A binder for this site had to settle on a surface of mixed character. Helices and loops presented several lysines and arginines and a cluster of histidines, with one aspartate among them. Between these lay small, nearly flat patches of alanine, threonine, serine and glycine. The basic groups called for partners of suitable charge or polarity, while the flat patches offered little for a large side chain to grip.

The target was the RimJ/RimL family protein N-acetyltransferase from Granulicella aggregans, possibly one domain of it. The binder was an antibody Fv; HC is its heavy chain and LC its light chain, each numbered sequentially from its own first residue. Structures and outcomes alike were computed: every change in binding described here is a prediction, not a measurement.

Target sequence: MHIRNAKQEDIPHIVRLEHRHEFHTFIGTWPEAKHAKTFADEDSAYLVVEDDEQEVVGYAILLGVASTDQSIELKRVVISAPGQGHGKQLLHFIANRVFNEYKAHRLFLDVYETNPRAKHVYATFGFAVDGVLREAAFRDGHFYSMTLMSILDREYHARHSTGA

Starting design: VH: QVQLVQSGAEVKKPGASVKVSCKASGYTFLNHAIHWVRQAPGQGLEYMGWILPKYGLTNYAQKFQGRVTMTRDTSISTVYMEVRRLRSDDTAVYYCATSLENTSVWGQGTLVTVSS VL: DIVMTQSPSSLSASVGDRVTITCRASQNGPIDVHWYQHEPGKAPKLLIYAADLLGGGVTSRFSGSGSGTDFTLTISTLQPEDFATYYCLQVSKNPFTFGGGTKVDIK

This is the structural model for those sequences.
């Protein structure tokens, strides 16, 4: 598994991954034009995950990387290829980028109520629940609640003994 | 190379204090907690607490509250762990450790012997 | 504090055996666990982090599994260098706490 900064040519692959049926109730979706605009924004960062055959099998979107509040949103994270710990490895990479490179104070995210597995992964990593965003997402005629979760730099650094 | 180098072995009497140093090199000292772990003879590993050098923020295991103080000197990338009011059951090898991504780095250990 | 109950406390095994070591946390909730190998006279070595991720430079005959309160370290094919004491460490709730250790001896 290899994680790299995204390139403009990755955007169509990201859109295909994002719209796959198995993710429908777990993530929001954007049209390609919105991805292109966000990718070009200096306050945003895109990461791409490649498998051993160099196929794009995941991506992540960070928003607010230049925020004066030093609070970065993990807006989206998608892994399509099944494998031991690929999602955890991506999360560890993201947190390292956020706290050590961007030097943020806070990393936060939303988890759909329909995705208890992701909520468990984030909680185990050290994210705390900030609250519930009641019926904050609308998809296919249904409103979904989302759990707001965050981790602070001091919590990350105390716990980032994921080895040395 | 990431490295933690600890101060040398010490022999103390009950009631005294010991201060063990742990000097870090090869990584961003401020951004990683230094953890302290000890092992008494014939016993398992015992977690003591951590210090985060950036803030001087500490957390101590309940057993050590009030007897252990961890401090740092950021100018020389060094943390210190002091145990006060030593008892014979504080005889142990004391380790400092830090974590970087998917590996751990440990100091060489410091034997502290408490005997009358 | 979260108590990590590790079992067995010791075992005897032969080279080539499959070895399984367990840890159980005393409290429910999201528990994250690391596994360490400790040989006398050396510093501990990280084997597994985040319950099931292989530490850097660690041979793939080591694996971790588990979630909730129950965690397992497995050595698929025991080698001579694997005779050591193994510890789990929970890193979810301060203070972090080690399991009691499992000594793996030559049969």
């Amino acid at each position: 598994m290899h994680i790299r900064n995204a390139k403009q040519e990755d955007i169509p692959h990201i859109v295909r991954l994002e719209h796959r049926h198995e993710f429908h109730t777990f993530i929001g979706t954007w049209p390609e034009a919105k991805h292109a605009k966000t990718f070009a924004d200096e306050d945003s960062a895109y990461l791409v995950v490649e498998d051993d055959e160099q196929e794009v099998v995941g991506y992540a979107i960070l928003l607010g990387v230049a925020s004066t509040d030093q609070s970065i949103e993990l807006k989206r994270v998608v892994i399509s290829a099944p494998g031991q710990g690929h999602g955890k490895q991506l999360l560890h990479f993201i947190a390292n980028r956020v706290f050590n490179e961007y030097k943020a104070h806070r990393l936060f995210l939303d988890v759909y109520e329909t995705n208890p597995r992701a909520k468990h992964v984030y909680a185990t990593f050290g994210f705390a629940v900030d609250g519930v965003l009641r019926e904050a997402a609308f998809r296919d005629g249904h409103f979904y609640s989302m759990t707001l979760m965050s981790i602070l730099d001091r919590e990350y650094h105390a716990r980032h003994s994921t080895g040395a | 190379q990431v490295q933690l180098v600890q101060s040398g072995a010490e022999v103390k009497k009950p009631g005294a204090s010991v201060k063990v140093s742990c000097k870090a090199s090869g990584y961003t000292f401020l951004n990683h907690a230094i953890h302290w772990v000890r092992q008494a003879p014939g016993q398992g590993l015992e977690y003591m607490g951590w210090i985060l050098p950036k803030y001087g923020l500490t957390n101590y295991a309940q057993k050590f509250q009030g007897r252990v103080t961890m401090t740092r000197d950021t100018s020389i990338s060094t943390v210190y762990m002091e145990v006060r009011r030593l008892r014979s059951d504080d005889t142990a090898v004391y380790y400092c450790a830090t974590s970087l991504e998917n590996t751990s780095v440990w100091g060489q250990g410091t034997l502290v012997t408490v005997s009358s | 504090d979260i108590v990590m109950t590790q079992s067995p406390s010791s075992l005897s095994a032969s080279v080539g055996d499959r070895v399984t070591i367990t840890c159980r946390a005393s409290q429910n909730g999201p528990i994250d666990v690391h596994w360490y190998q400790h040989e006398p006279g050396k510093a501990p070595k990280l084997l597994i982090y985040a319950a099931d991720l292989l530490g850097g430079g660690v041979t793939s005959r080591f694996s971790g599994s588990g979630s909730g309160t129950d965690f397992t370290l497995t050595i698929s094919t025991l080698q001579p260098e694997d005779f050591a004491t193994y510890y789990c460490l929970q890193v979810s709730k301060n203070p972090f706490t080690f399991g009691g250790g499992t000594k793996v001896d030559i049969k």

In the starting model, HC Lys54 and Tyr55 met the target's Asp153, by a salt bridge and a hydrogen bond. HC Ala33 and Trp50 lay against Ala158, and HC Leu52 and Leu57 against Arg154. On the light chain, Asp52 formed a salt bridge with Lys88, Tyr49 rested on His92, Pro30 and Asp32 met Thr124, and Phe96 covered Arg159.

### Design 1: LC positions 31 and 34

This design carried LC p.Ile31Ser and LC p.His34Thr. Predicted affinity fell far below that of the starting design, which remained the reference. Ile31, in CDR-L1, had only grazed the target's Thr124, and His34 had no lasting contact. The new model gave no trustworthy placement for either residue, so the contacts do not explain so large a drop.

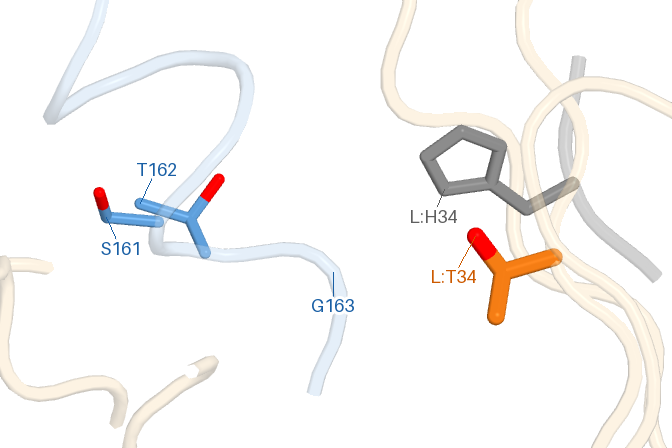
Close-up of LC p.His34Thr, with the old side chain in gray, the new one in orange and the target's Ser161, Thr162 and Gly163 in blue. Throughout, dashed lines are the polar contacts of just the one model drawn; the text follows the consensus of the predictions, so the two can differ.

### Design 2: HC positions 101 and 104

Two CDR-H3 replacements, HC p.Glu101Gly and HC p.Ser104Arg, were made together. The result was a far poorer predicted binder than the best design so far, and neither was kept. Glu101 had lightly touched the target's Thr162 and Gly163; Ser104 had touched nothing steadily. The new pose was too uncertain to read. One inference is charge: the pair removed an acid and added a base opposite an already basic surface.

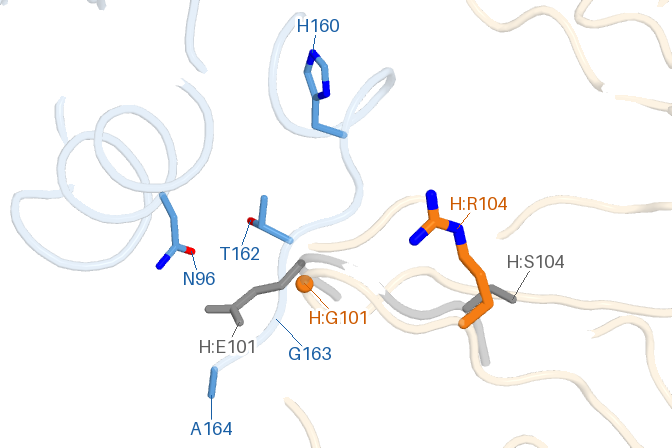
Close-up of HC p.Glu101Gly and HC p.Ser104Arg near the target's Asn96, His160, Thr162, Gly163 and Ala164.

### Design 3: HC position 101 and LC position 32

Here HC p.Glu101Asp was paired with LC p.Asp32Ser. The design ranked far lower than the best design so far, which stood. Asp32, in CDR-L1, had rested against the target's Thr124, with basic residues nearby. Its new contacts could not be read with confidence. Since aspartate at HC 101 kept the acid, the loss of negative charge at LC 32 may have mattered more, though the pair was not separated.

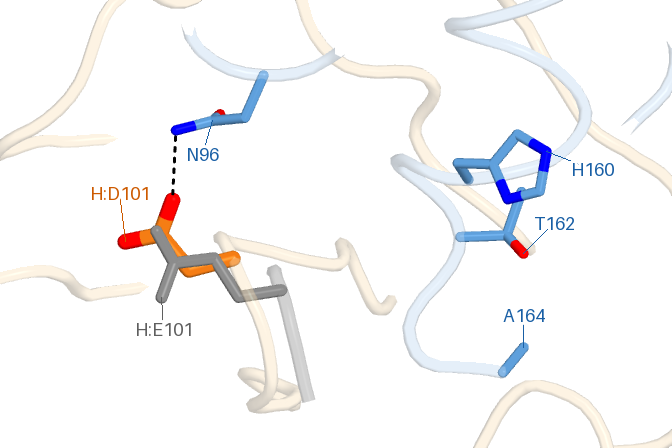
Close-up of HC p.Glu101Asp near the target's Asn96, His160, Thr162 and Ala164.

### Design 4: HC positions 99 and 101

HC p.Ser99Asn and HC p.Glu101Asp were combined in CDR-H3. Predicted binding was essentially unchanged, and the starting design stayed the reference. Asn99 lay against the target's Ser161 just as Ser99 had, while Asp101 kept a light touch on Gly163 and lost the one on Thr162. Both replacements were conservative, one polar residue for another and one acid for another, which probably explains the small effect.

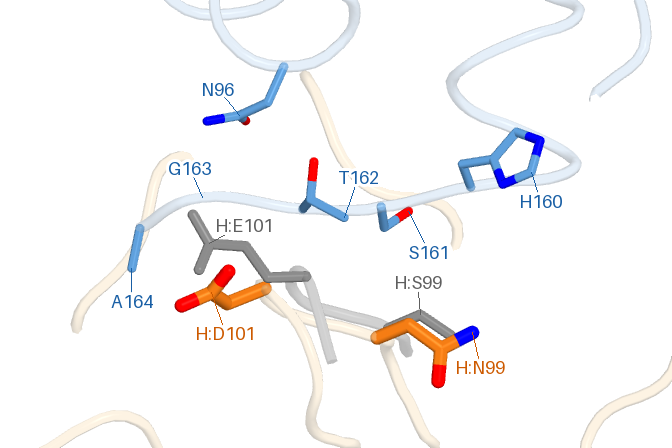
Close-up of HC p.Ser99Asn and HC p.Glu101Asp near the target's Asn96, His160, Ser161, Thr162, Gly163 and Ala164.

### Design 5: HC positions 32 and 101

HC p.His32Ser, in CDR-H1, was joined to HC p.Glu101Asp. Predicted affinity rose, and both replacements were carried forward. His32 had brushed the target's His157; Ser32 brushed His157 and Ser161. Asp101 made glancing contact with Asn96 and Gly163. Serine is smaller than histidine and cannot carry positive charge, which may have eased the approach to this histidine-rich surface. The contacts themselves changed little, and the two effects were not isolated.

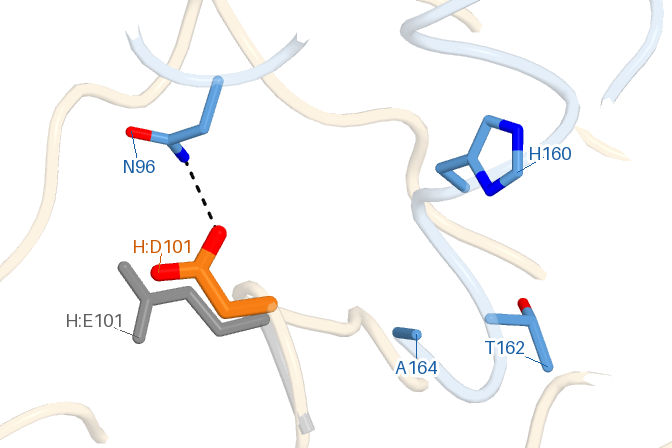
Close-up of HC p.Glu101Asp, made alongside HC p.His32Ser, near the target's Asn96, His160, Thr162 and Ala164.

### Design 6: HC positions 55 and 102

Next came HC p.Tyr55Gln in CDR-H2 and HC p.Asn102Thr in CDR-H3. Together they improved predicted binding over the best design so far, and both were kept. There was a visible cost: Tyr55 had hydrogen-bonded to the target's Asp153 and lain against Arg154, whereas Gln55 only grazed Arg154, and the salt bridge from HC Lys54 to Asp153 disappeared. Elsewhere, Thr102 touched His92, HC Leu52 reached Ala158, and HC Asp101 gained a hydrogen bond to His160. An acid suits a histidine partner, so that gain may have outweighed the losses.

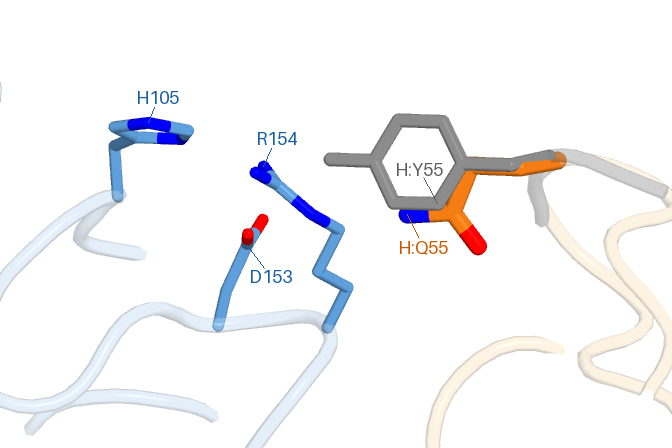
Close-up of HC p.Tyr55Gln near the target's His105, Asp153 and Arg154.

### Design 7: HC position 52 and LC position 53

This design held HC p.Leu52Ile and LC p.Leu53Gln, both in second CDR loops. It was a poorer predicted binder than the best design so far, and neither replacement was retained. Leu52 had covered the target's Arg154, His157 and Ala158; Ile52 kept only Arg154. Gln53 hydrogen-bonded to Gln89 and stayed against Lys88, but lost Gly85. Isoleucine is as greasy as leucine but differently shaped, so lost reach at HC 52 is a plausible cause.

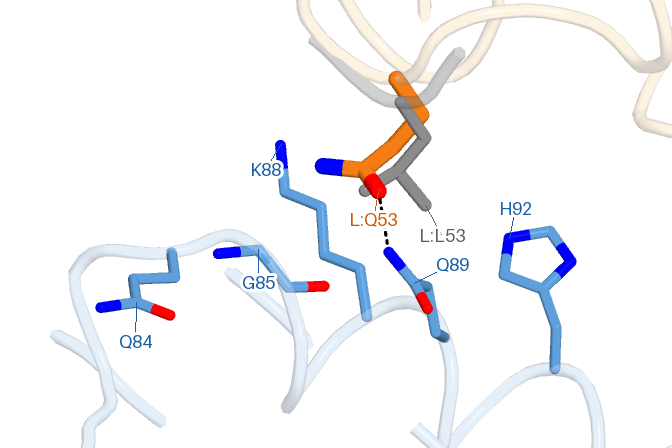
Close-up of LC p.Leu53Gln near the target's Gln84, Gly85, Lys88, Gln89 and His92.

### Design 8: HC position 52 and LC positions 31 and 49

Three replacements were made: HC p.Leu52Gln, LC p.Ile31Ala and LC p.Tyr49Phe. Predicted affinity fell, and the best design so far was unchanged. The whole binder settled in a different pose. Gln52 left its former partners for the target's Lys103, Phe49 swapped His92 for Phe93 and Asn96, and the backbone of Ala31 hydrogen-bonded to that of His160. Polar glutamine suits the greasy contact with Ala158 less well than leucine, but the shift in pose prevents assigning blame.

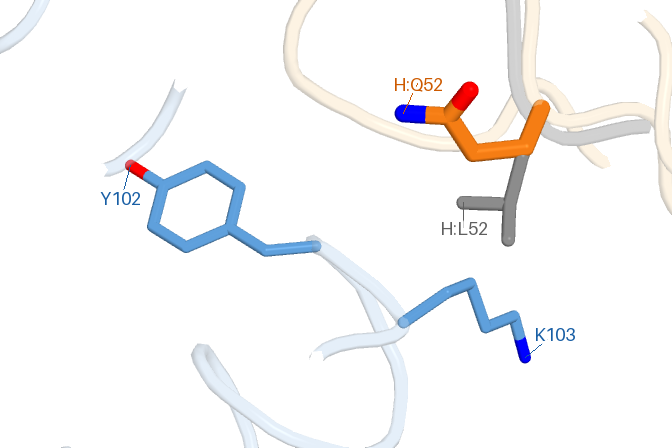
Close-up of HC p.Leu52Gln, with the old binder laid onto the new pose, near the target's Tyr102 and Lys103.

### Design 9: HC positions 27 and 52 and LC position 32

HC p.Tyr27Asp, HC p.Leu52Pro and LC p.Asp32Tyr were tried together. The design ranked far lower than the best design so far, and none was adopted. Tyr27 had skimmed the target's Thr162, Gly163 and Ala164, Leu52 had covered Arg154, His157 and Ala158, and Asp32 had rested on Thr124. No dependable pose emerged to show what replaced these contacts. Proline is rigid and may have disturbed the CDR-H2 loop, but the loss could equally lie with the other two.

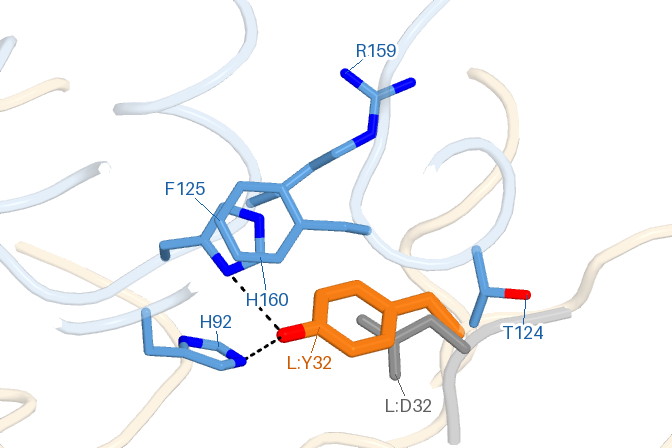
Close-up of LC p.Asp32Tyr near the target's His92, Thr124, Phe125, Arg159 and His160.

### Design 10: HC positions 32 and 101 and LC position 96

The replacements were HC p.Ser32Tyr, HC p.Asp101Phe and LC p.Phe96Trp. Predicted binding was greatly reduced, and the best design so far stood. Some contacts had grown: Tyr32 hydrogen-bonded to the target's Asn100 and Thr162, and Trp96 lay more firmly on Ala158 and Arg159. Phe101, however, only skimmed Ser161, and the hydrogen bond from Asp101 to His160 was gone, as was the one from the backbone of LC Val91 to Arg159. Uncharged phenylalanine could not replace the acid's interaction with histidine, a likely part of the loss.

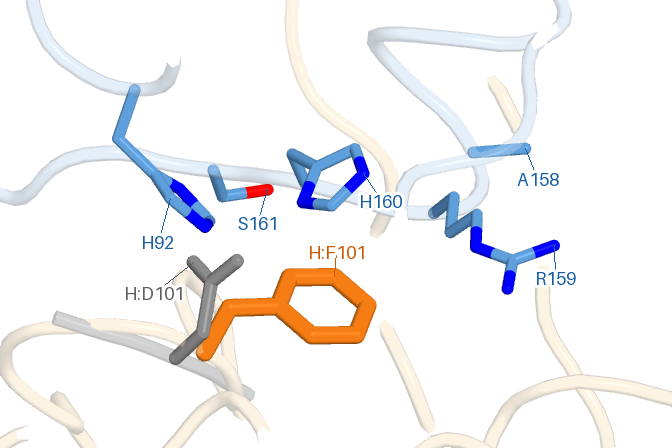
Close-up of HC p.Asp101Phe near the target's His92, Ala158, Arg159, His160 and Ser161.

### Design 11: HC position 50 and LC positions 31 and 49

HC p.Trp50Tyr, LC p.Ile31Leu and LC p.Tyr49Asn formed the next combination. It was a far poorer predicted binder than the best design so far, so nothing was carried forward. Tyr50 still lay on the target's Ala158, and Leu31 still just touched Thr124. HC Lys54 even regained its salt bridge with Asp153, and HC Ser99 and Thr103 gained hydrogen bonds to Ser161. The clear loss was at LC 49, where asparagine lacks the aromatic ring that had rested on His92. That alone hardly accounts for the size of the drop.

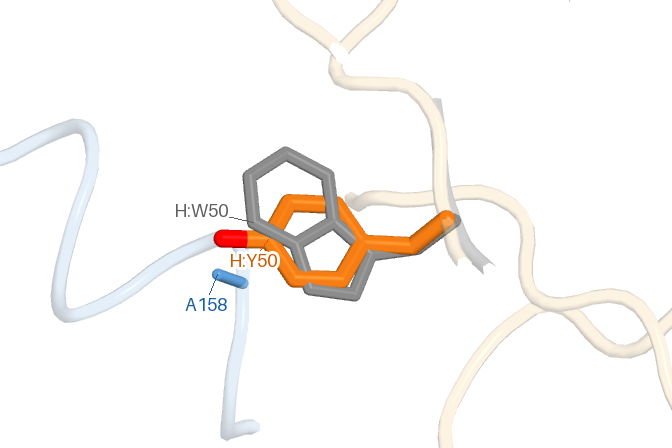
Close-up of HC p.Trp50Tyr near the target's Ala158.

### Design 12: LC positions 31, 91 and 96

Three light-chain residues changed: p.Ile31Val, p.Val91Phe and p.Phe96Tyr. Predicted affinity dropped sharply, and the best design so far was retained. The pose moved. The backbone of Val31 hydrogen-bonded to that of the target's Ser161, Phe91 lay on Asn96, and Tyr96 hydrogen-bonded to Lys103 and the backbone of Asn100. The earlier contacts with Arg159 at LC 91 and 96 were lost. Phenylalanine is much bulkier than valine, so crowding at LC 91 may have forced the move.

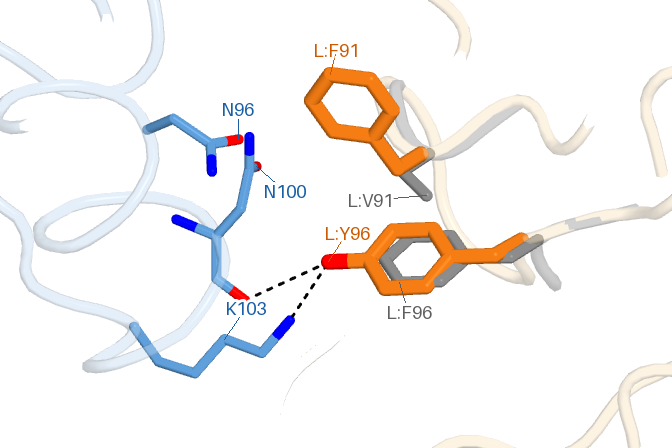
Close-up of LC p.Val91Phe and LC p.Phe96Tyr, with the old binder laid onto the new pose, near the target's Asn96, Asn100 and Lys103.

### Design 13: HC position 98 and LC position 91

HC p.Thr98Leu was combined with LC p.Val91Trp. The pair ranked far lower than the best design so far, and both were dropped. Leu98 merely touched the target's Ser161. Trp91 lay on Arg159, replacing the backbone hydrogen bond that Val91 had made; the backbone of neighboring LC Ser92 now made one instead. HC Leu52 lost Ala158. Tryptophan's bulk may again have been too much for LC 91, though Thr98Leu cannot be excluded.

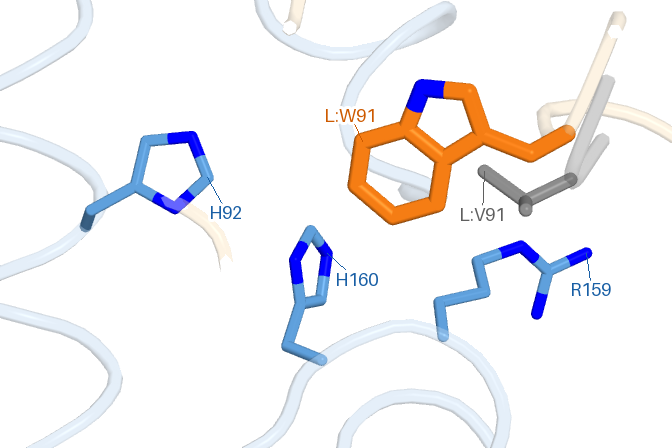
Close-up of LC p.Val91Trp near the target's His92, Arg159 and His160.

### Design 14: HC position 103 and LC position 52

This design had HC p.Thr103Val and LC p.Asp52Asn. Predicted binding was strongly reduced relative to the best design so far, which remained in place. Position 103 had no steady contact before or after. In CDR-L2, Asp52 had formed a salt bridge with the target's Lys88, while Asn52 only skimmed Gly85 and Lys88. Asparagine is close to aspartate in size but neutral, so the lost charge pairing is the likeliest reason.

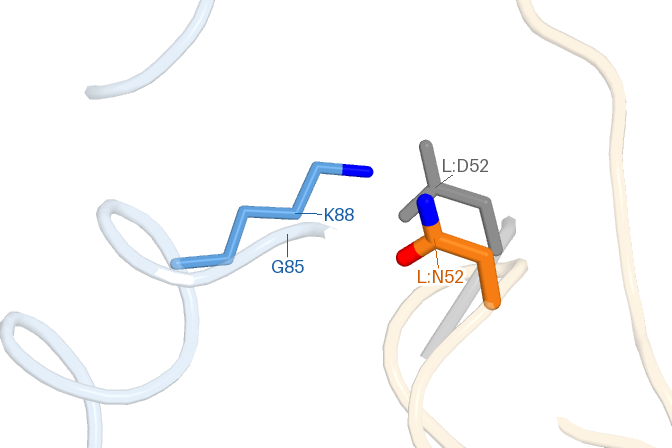
Close-up of LC p.Asp52Asn near the target's Gly85 and Lys88.

### Design 15: HC positions 33 and 101

HC p.Ala33His and HC p.Asp101Pro were introduced together. Predicted affinity was far below that of the best design so far, and neither replacement survived. Ala33 had fitted against the target's Ala158, its backbone hydrogen-bonded to that of His157, and Asp101 had hydrogen-bonded to His160. The new arrangement could not be modelled reliably. Proline removed the acid facing His160, and that may have contributed, as may the larger side chain at HC 33.

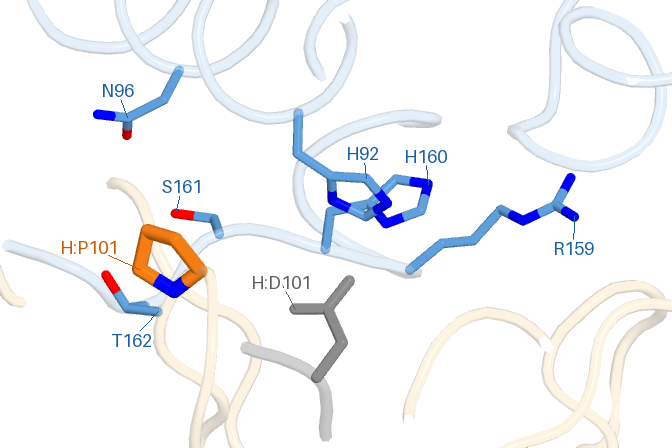
Close-up of HC p.Asp101Pro, with the variant laid onto the earlier design's pose, near the target's His92, Asn96, Arg159, His160, Ser161 and Thr162.

### Design 16: HC positions 31 and 99 and LC position 55

HC p.Asn31Asp, HC p.Ser99Gly and LC p.Gly55Ala were made at once. Predicted binding improved on the best design so far, and all three were carried forward. Asn31 had lain against the target's Asn100; Asp31 instead formed a salt bridge with Lys103 and kept its backbone hydrogen bond to His157. Gly99 touched Ser161 only lightly, but the backbones of HC Leu100 and Thr103 gained hydrogen bonds to Ser161, and HC Thr102 settled on His92. LC 55 had no steady contact either way. The new pairing of opposite charges is a probable contributor, not an isolated cause.

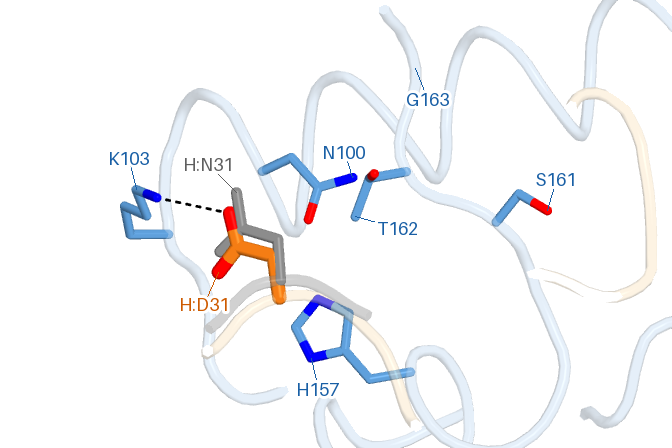
Close-up of HC p.Asn31Asp near the target's Asn100, Lys103, His157, Ser161, Thr162 and Gly163.

### The best design overall

Design 16 was the best overall, with a predicted affinity far above that of the starting design. It combined HC p.Asn31Asp, p.His32Ser, p.Tyr55Gln, p.Ser99Gly, p.Glu101Asp and p.Asn102Thr with LC p.Gly55Ala.

Final design: VH: QVQLVQSGAEVKKPGASVKVSCKASGYTFLDSAIHWVRQAPGQGLEYMGWILPKQGLTNYAQKFQGRVTMTRDTSISTVYMEVRRLRSDDTAVYYCATGLDTTSVWGQGTLVTVSS VL: DIVMTQSPSSLSASVGDRVTITCRASQNGPIDVHWYQHEPGKAPKLLIYAADLLAGGVTSRFSGSGSGTDFTLTISTLQPEDFATYYCLQVSKNPFTFGGGTKVDIK

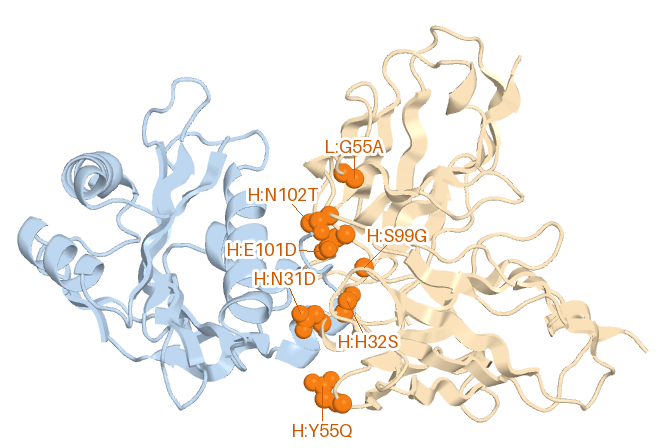
The whole final complex, with the target in pale blue, the binder in pale orange and the side chains that differ from the start as orange spheres.

### What this target wants from a binder

Above all, the predictions favored acids placed opposite the target's basic residues. LC Asp52 facing Lys88 had the clearest support, since its neutral replacement came with a partner that made no steady contact. HC Asp31 facing Lys103 and HC Asp101 facing His160 and Ser161 fit the same pattern, as does LC Asp32, which met Arg159 as well as Thr124 in the final model. Every design that removed the acid at HC 101 or LC 32 fared far worse, though always with other changes present.

The flat patches favored greasy or aromatic side chains of the right shape. HC Leu52 covered Arg154, His157 and Ala158, and isoleucine, glutamine and proline all appeared in poorer designs. HC Trp50 and small Ala33 suited Ala158, LC Tyr49 suited His92, and LC Phe96 suited Arg159; their replacements were tested only in combinations. LC Val91 seemed best left small, with its backbone free to bond to Arg159.

Contact with Asp153 appeared less essential: the design that lost Tyr55's hydrogen bond still improved, and HC Lys54 held its salt bridge in the final model. Small residues were tolerated at HC 32 and 99, beside His157 and Ser161.

The predictions advise against neutralizing the acids, adding bulk at LC 91, or reshaping HC 52. Most of these lessons rest on combined replacements, so single changes would be the natural way to test them.